Antibody variants against an HD domain

The target is the HD domain of tRNA (cytidine(56)-2'-O)-methyltransferase from Thermoplasma volcanium.

Target sequence: LINHVKSVKELAVAIAKKTNADINLVTAGALLHDIGRTQVQGITHAVVGADILRREGIDDRVVSIVEKHIGAGIQSEEAVKLGLPPDNYVPETIEEMIVAHADNLFAG

Starting antibody Fv, with heavy and light chains each numbered sequentially: VH: QVQLQESGPGLVKPSQTLSLTCSFSGFSLSEKHEYVGWIRQPSGKGLEWLAHINERGQTAYNPSLKSRLTISKDTSKNQVSLKITSVTAADTAVYFCARLRLGGFAYLSWGQGTLVTVSS VL: DIQMTQSTSSLSASVGDRVTITCRASQSIDNSLNWYQQKPGKAVKLLIYWASTLESGVPSRFSGSGSGTDYTLTISSLQQEDFATYFCQQSYGYPWTFGQGTKLEIK

This is the structural model for those sequences.
């Protein structure tokens, strides 16, 4: 987990430096993206991680990066089929896209 | 402080439509990541999840009842409504509305419930 | 649907006792397990979410444990106000489902 998170952070920051992205948001989002795995291992770890961060008072922009980091994103109808509450889990900001992309590259 | 209150007809005849309203305060369905759900409890039995709806109007329904259920919201009134069509005695229950704690996927704040009896 | 089973429908215990209530899922639910307390005439109260996380304001004598299919609610030193019915609920897959409840009676 720590080695994965470190690798994702290094790649995400490298990508962000070539864009107009907020480097601090990308750094925080990448370092925290898997925090939900302290509680759960399945696809819901993104929402669980976002909740942990929200309870700790973390910037909502970082929370959103964590919530939306799974793959290419998940739309509401598919979310329910996968066991997630219905919502739109598709990255929308450049920071969200960068972290989700970097994470996906180390998944496989 | 979050409060939810259910209101309903008390008595409904078989084959009619049951309409319930949840009025709430202390949060709004204009805020992100807010869900309100309906759960019912027949007398002496366990709890049965029915449906929930979020601030964007996105819904999930219990598939066993989906053809008879409609959940809707009125954001300006801080209300969520549930309709159940073609009721039978099996729909007799205490009906609760509750606010979801999203990160736990659990209902944190519940109303006190309203009894609905289906009887001729 | 994921079936939740609470094998004990009622349980009697004395103030000060350690009480354990169990809940079994029909499949693994990845710690997506919540515990609720229901008292007559009162709103249902969330005690535990994600199997072991204590909800704010819930006394520390309550704890949750388990994994996979088997989960446990423990009250370490039973108090008079703990007379209630306790339900588990899974939120791993839709429809969300509840156990049938365990009624705790204090001697």

All structures and effects on binding described here come from computational prediction, and none has been measured at the bench.

Variant 1. Lysine goes in place of heavy Gln58, a CDR-H2 residue resting against target Ser76, Pro86 and Asp87. The swap is predicted to strengthen binding and is kept. Lysine still touches Ser76 and Pro86, but no longer Asp87. No salt bridge appears, so the benefit may come from longer-range attraction to that aspartate.

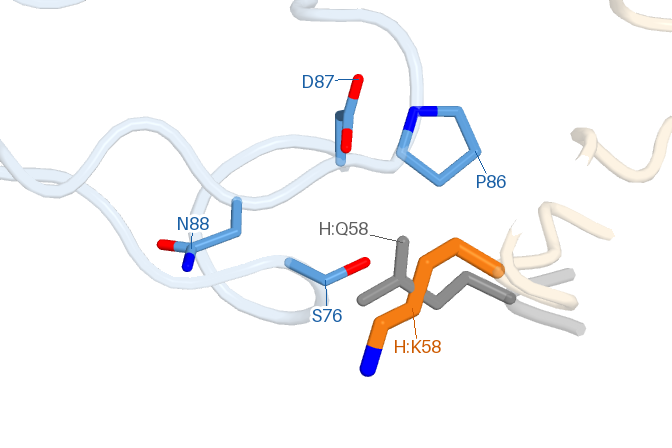
Lysine (orange) in place of heavy Gln58 (gray), with target Ser76, Pro86, Asp87 and Asn88 in blue. Only one of the repeated predictions is pictured each time, with dashes for its possible hydrogen bonds; only those that persist from model to model count as bonds in the text.

Variant 2. Phenylalanine takes the place of light Tyr92 in CDR-L3, which only grazes target Gly83. The modelled interaction is essentially unchanged, and tyrosine stays. Phenylalanine grazes the same glycine, suggesting that the hydroxyl contributes little. Elsewhere, heavy His33 loses its hydrogen bond to target Glu67 without evident cost.

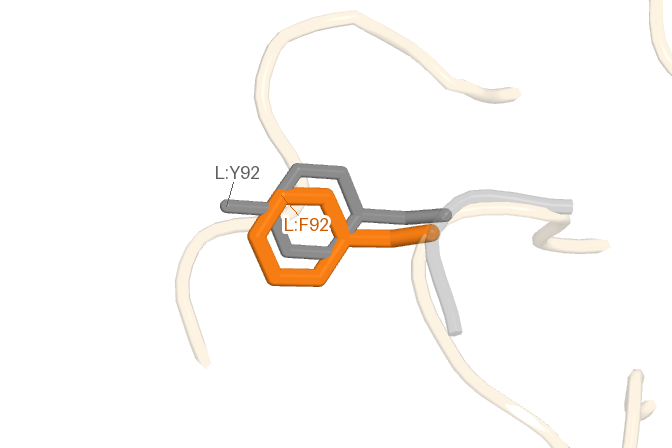
Phenylalanine in place of light Tyr92, with no target residue near enough to draw.

Variant 3. This variant has lysine in place of heavy Arg56 (CDR-H2) and alanine in place of heavy Gly104 (CDR-H3). The arginine forms a salt bridge with target Asp87, while the glycine has no steady contact. The pair is predicted to stabilize the complex, and both swaps carry forward. Lysine keeps the bridge and alanine finds no steady partner, so the contacts neither explain the gain nor show which swap supplies it.

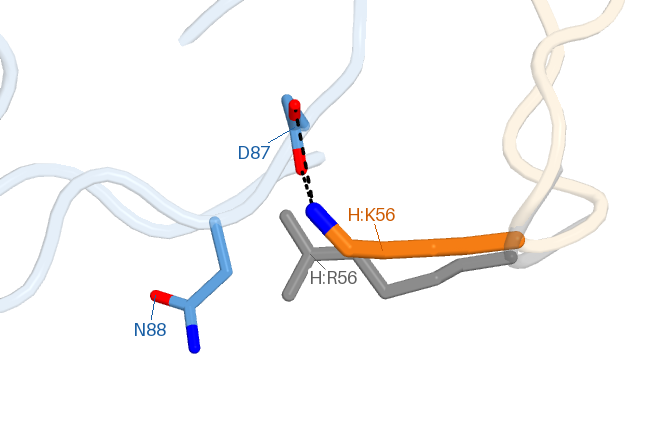
Lysine in place of heavy Arg56, with target Asp87 and Asn88.

Variant 4. Leucine goes in place of light Ser32, a CDR-L1 residue with no lasting target contact. The modelled interaction gets much stronger, making this the best design so far. Leucine packs against target Val40 and Thr44, probably burying surface that serine cannot reach. Heavy Leu102 and Phe105 also gain contacts with target Tyr89 and Val48, respectively, and heavy Arg101 forms a salt bridge with target Asp51. Light Thr53 loses a hydrogen bond to target Gln39.

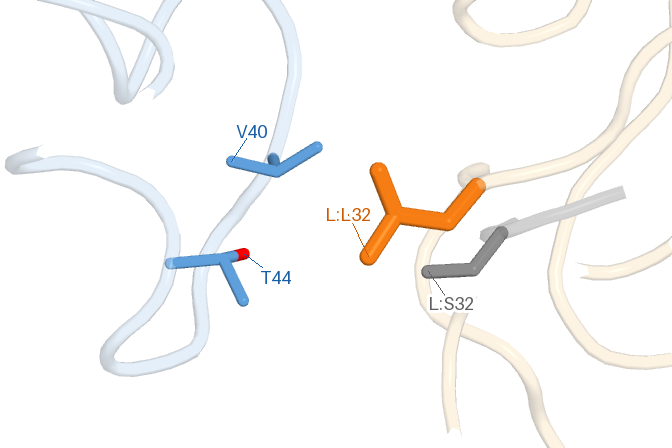
Leucine in place of light Ser32, with target Val40 and Thr44.

Variant 5. CDR-H3 receives tyrosine in place of heavy Arg101 and histidine in place of heavy Ala104. The arginine pairs with target Asp51 but lies against the like-charged target Arg55; the alanine just brushes Asp51. Predicted binding stays level, and neither swap is kept. Tyrosine leans on target Arg54, histidine hydrogen-bonds to Asp51, and both histidine and light Trp50 touch Arg55. These contacts may offset the lost salt bridge.

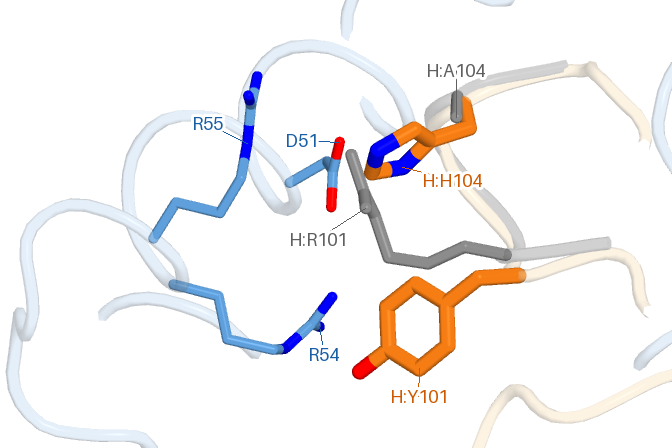
Tyrosine in place of heavy Arg101 and histidine in place of heavy Ala104, with target Asp51, Arg54 and Arg55.

Variant 6. Serine stands in place of heavy Glu31 in CDR-H1, which has no steady partner on the target. The swap is predicted to be harmless but brings no gain and is dropped. Serine finds no partner either, which likely explains the indifference. The bond from heavy His33 to target Glu67 again disappears.

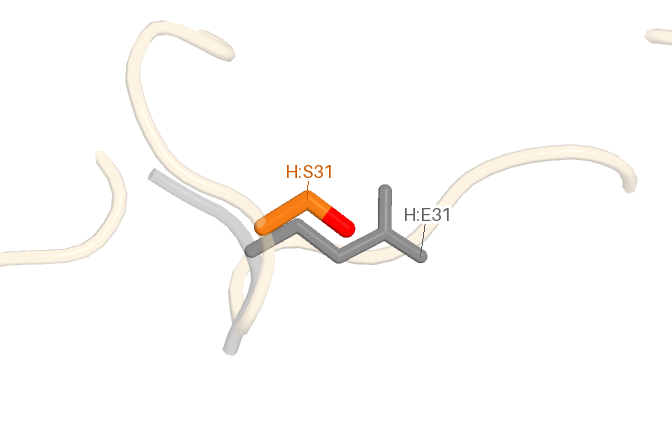
Serine in place of heavy Glu31, with no target residue near enough to draw.

Variant 7. Lysine goes in place of heavy His33, a CDR-H1 residue that hydrogen-bonds to target Arg54 and Glu67. The modelled interaction holds about steady, so histidine remains. Lysine forms salt bridges with target Glu67 and Asp87, but its charge sits near Arg54, and repulsion may cancel the attraction. Light Trp50 also loses touch with target Asp51.

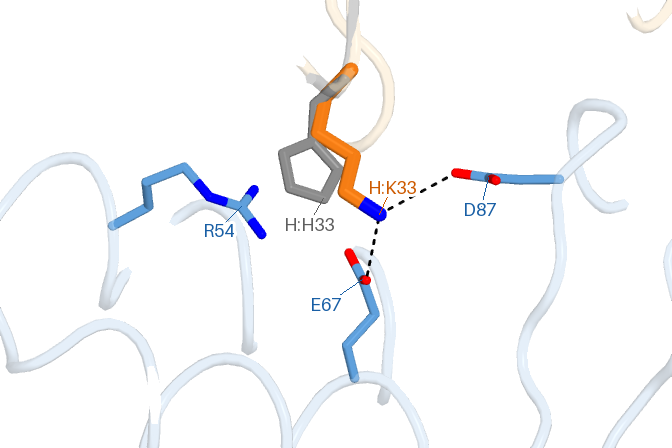
Lysine in place of heavy His33, with target Arg54, Glu67 and Asp87.

Variant 8. Tryptophan takes the place of light Tyr94 in CDR-L3, which lies across target Val80, Gly83, Leu84 and Pro85. This is predicted to weaken binding sharply and is discarded. Tryptophan adds a hydrogen bond to the Leu84 backbone but loses Pro85, and heavy His52 comes off target Pro86. The larger ring seems to spoil the fit around these prolines.

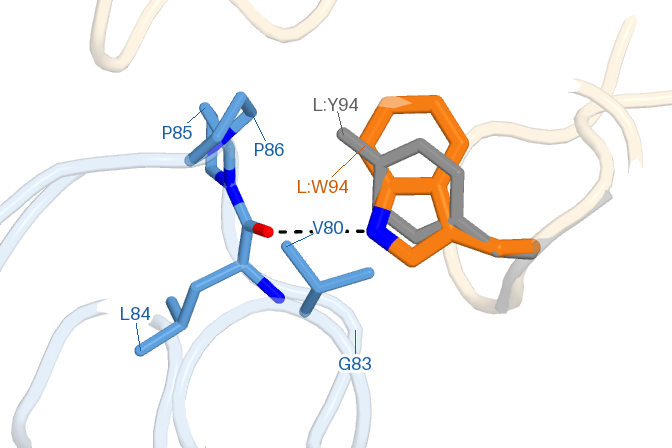
Tryptophan in place of light Tyr94, with target Val80, Gly83, Leu84, Pro85 and Pro86.

Variant 9. Tyrosine in place of heavy Phe105 is combined with glycine in place of light Tyr94. The CDR-H3 phenylalanine sits against target Thr44, Val47, Val48 and Pro85, sharing that proline with light Tyr94. The combination is predicted to destabilize the complex and is dropped. The antibody shifts: the new tyrosine trades Val47 and Pro85 for target Leu84, glycine makes a backbone hydrogen bond with target Lys81, and heavy Tyr35 releases target Pro86. Lost packing around the prolines may be responsible, though this variant cannot separate the swaps.

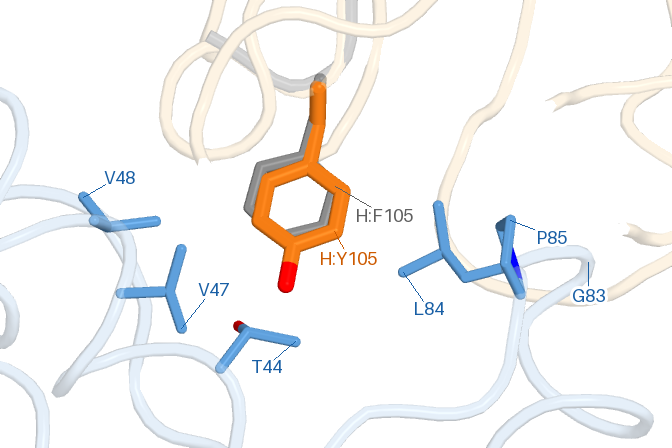
Tyrosine in place of heavy Phe105, with target Thr44, Val47, Val48, Leu84 and Pro85.

Variant 10. Tyrosine in place of heavy Phe105 now comes alone, at the same largely nonpolar patch. The modelled interaction gets much weaker, and phenylalanine stays. Tyrosine touches the same residues as phenylalanine, but heavy Leu102, light Asn31 and light Trp50 lose contacts with target Tyr89, Gln39 and Asp51, respectively. Burying a hydroxyl is probably costly here, and the shift in variant 9 may relieve some of that cost.

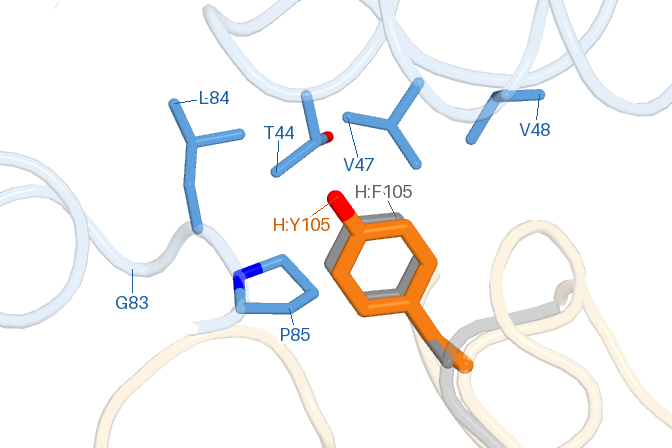
Tyrosine in place of heavy Phe105, with target Thr44, Val47, Val48 and Pro85.

Variant 11. Leucine goes in place of light Trp50 in CDR-L2, which covers target Gln39, Val48, Asp51 and Ile52. The swap is predicted to be harmless, though without benefit, and is not adopted. Leucine keeps Gln39 and Val48, suggesting that tryptophan's extra reach adds little.

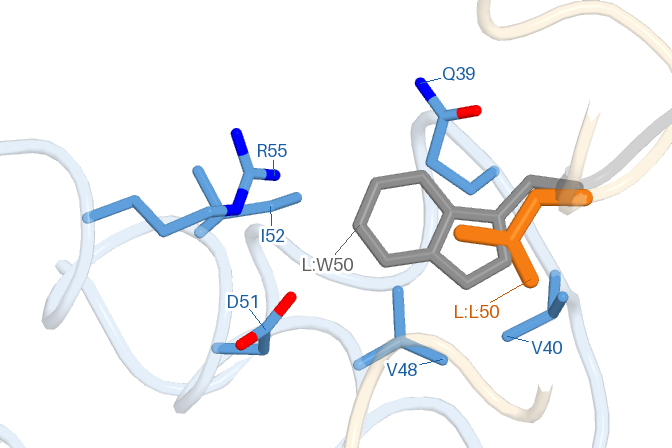
Leucine in place of light Trp50, with target Gln39, Val48, Asp51 and Ile52.

Variant 12. Isoleucine in place of heavy Asn54 accompanies tyrosine in place of light Trp50. The CDR-H2 asparagine hydrogen-bonds to the backbone of target Pro86; the tryptophan covers the patch just described. Together the swaps are predicted to be very harmful, and neither is kept. Isoleucine touches target Pro86 and Asp87, but its side chain cannot hydrogen-bond, and heavy Tyr35 also loses its hold on Pro86. The new tyrosine keeps the same contacts as the tolerated leucine, so suspicion falls on isoleucine, although it is not tested alone.

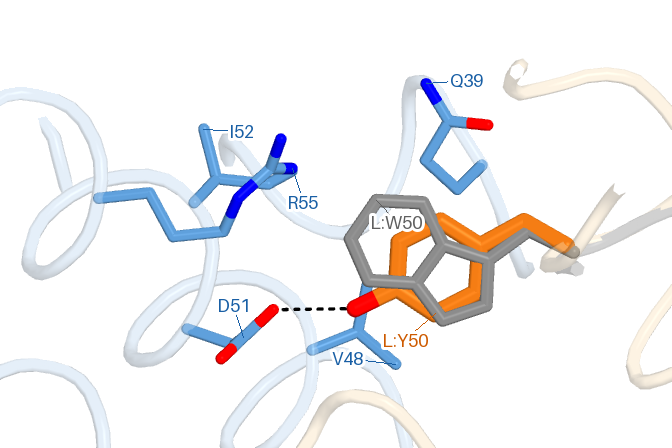
Tyrosine in place of light Trp50, with target Gln39, Val48, Asp51, Ile52 and Arg55.

Variant 13. This variant has tyrosine in place of heavy Arg101, the partner of target Asp51, and valine in place of light Leu32, which meets target Val40 and Thr44. It is predicted to destabilize the complex severely and is set aside. Tyrosine rests on target Arg55 with no salt bridge, and valine makes no steady contact. Heavy Leu102 and Phe105 lose the packing gained in variant 4. Valine's shorter reach is a plausible cause, but losing arginine without the histidine of variant 5 may also matter.

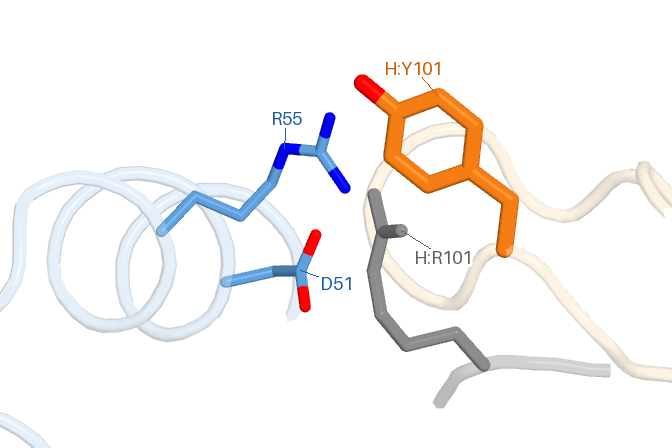
Tyrosine in place of heavy Arg101, with target Asp51 and Arg55.

Variant 14. Histidine goes in place of heavy Leu102 (CDR-H3) and threonine in place of light Asp30 (CDR-L1). The leucine contacts target Val47, Pro85 and Tyr89; the aspartate touches target Val40 and Gln41 and hydrogen-bonds to the backbone of Gln41 and Gly42. The modelled interaction gets weaker, and both swaps are dropped. Histidine preserves leucine's contacts and adds a hydrogen bond to Tyr89, whereas threonine merely touches Gln41. Either the lost backbone bonds or histidine's polarity could account for the decline.

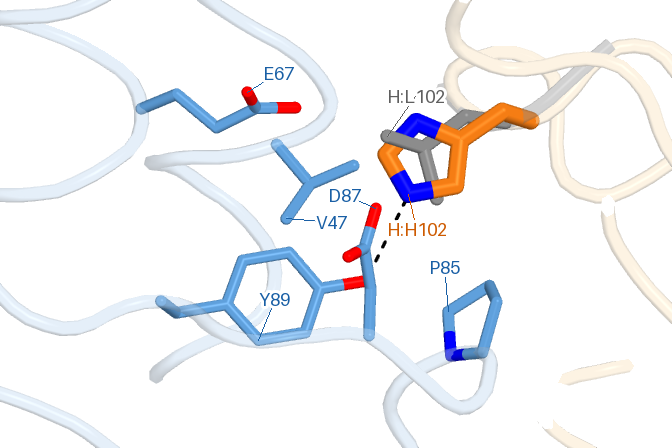
Histidine in place of heavy Leu102, with target Val47, Pro85 and Tyr89.

Variant 15. Asparagine takes the place of light Asp30, which holds the backbone of target Gln41 and Gly42. The swap is predicted to weaken binding and is not kept. Like threonine, asparagine touches Gln41 without those hydrogen bonds. Light Asn31 also loses its bond to target Gln39, while light Thr53 gains one. Since size hardly changes, the backbone NH groups of this loop probably prefer a charged acceptor.

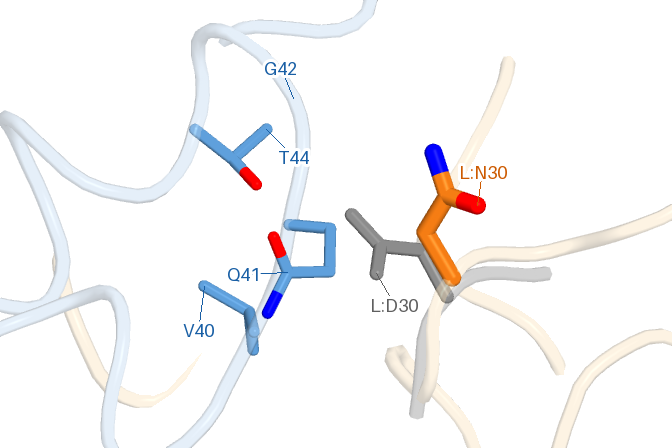
Asparagine in place of light Asp30, with target Val40, Gln41, Gly42 and Thr44.

The best design overall is variant 4, carrying heavy Lys56, Lys58 and Ala104 and light Leu32. It is predicted to bind much more strongly than the start, and its interface is modelled with confidence.

Final sequence: VH: QVQLQESGPGLVKPSQTLSLTCSFSGFSLSEKHEYVGWIRQPSGKGLEWLAHINEKGKTAYNPSLKSRLTISKDTSKNQVSLKITSVTAADTAVYFCARLRLGAFAYLSWGQGTLVTVSS VL: DIQMTQSTSSLSASVGDRVTITCRASQSIDNLLNWYQQKPGKAVKLLIYWASTLESGVPSRFSGSGSGTDYTLTISSLQQEDFATYFCQQSYGYPWTFGQGTKLEIK

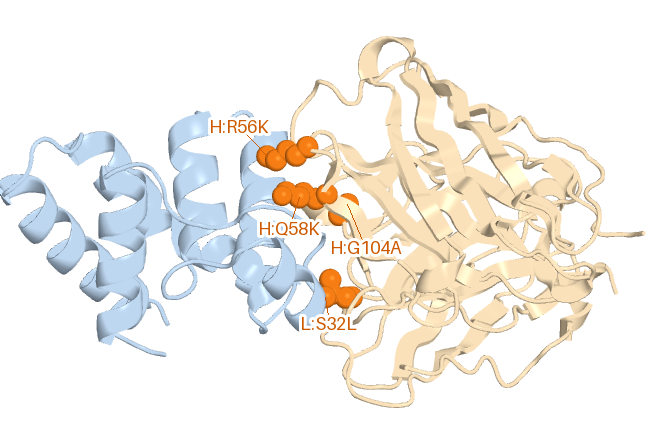
The final complex, with the target pale blue, the antibody pale orange and side chains that differ from the start as orange spheres.

For this target, the predictions favor closely fitted nonpolar side chains: light Leu32 reaching target Val40 and Thr44, and heavy Phe105 between the target's Thr44–Val48 helix segment and Pro85. Around target Pro85 and Pro86, they favor keeping light Tyr94 and, less directly, the hydrogen bonds from heavy Tyr35 and Asn54 to the backbone. They also prefer a carboxylate at light position 30 facing target Gln41 and Gly42, and positive charge in CDR-H2 near target Asp87.

Heavy positions 31 and 33 and light positions 50 and 92 tolerate the single swaps tried. The predictions argue against a hydroxyl on heavy Phe105, tryptophan at light position 94, a short side chain at light position 32 and a neutral one at light position 30.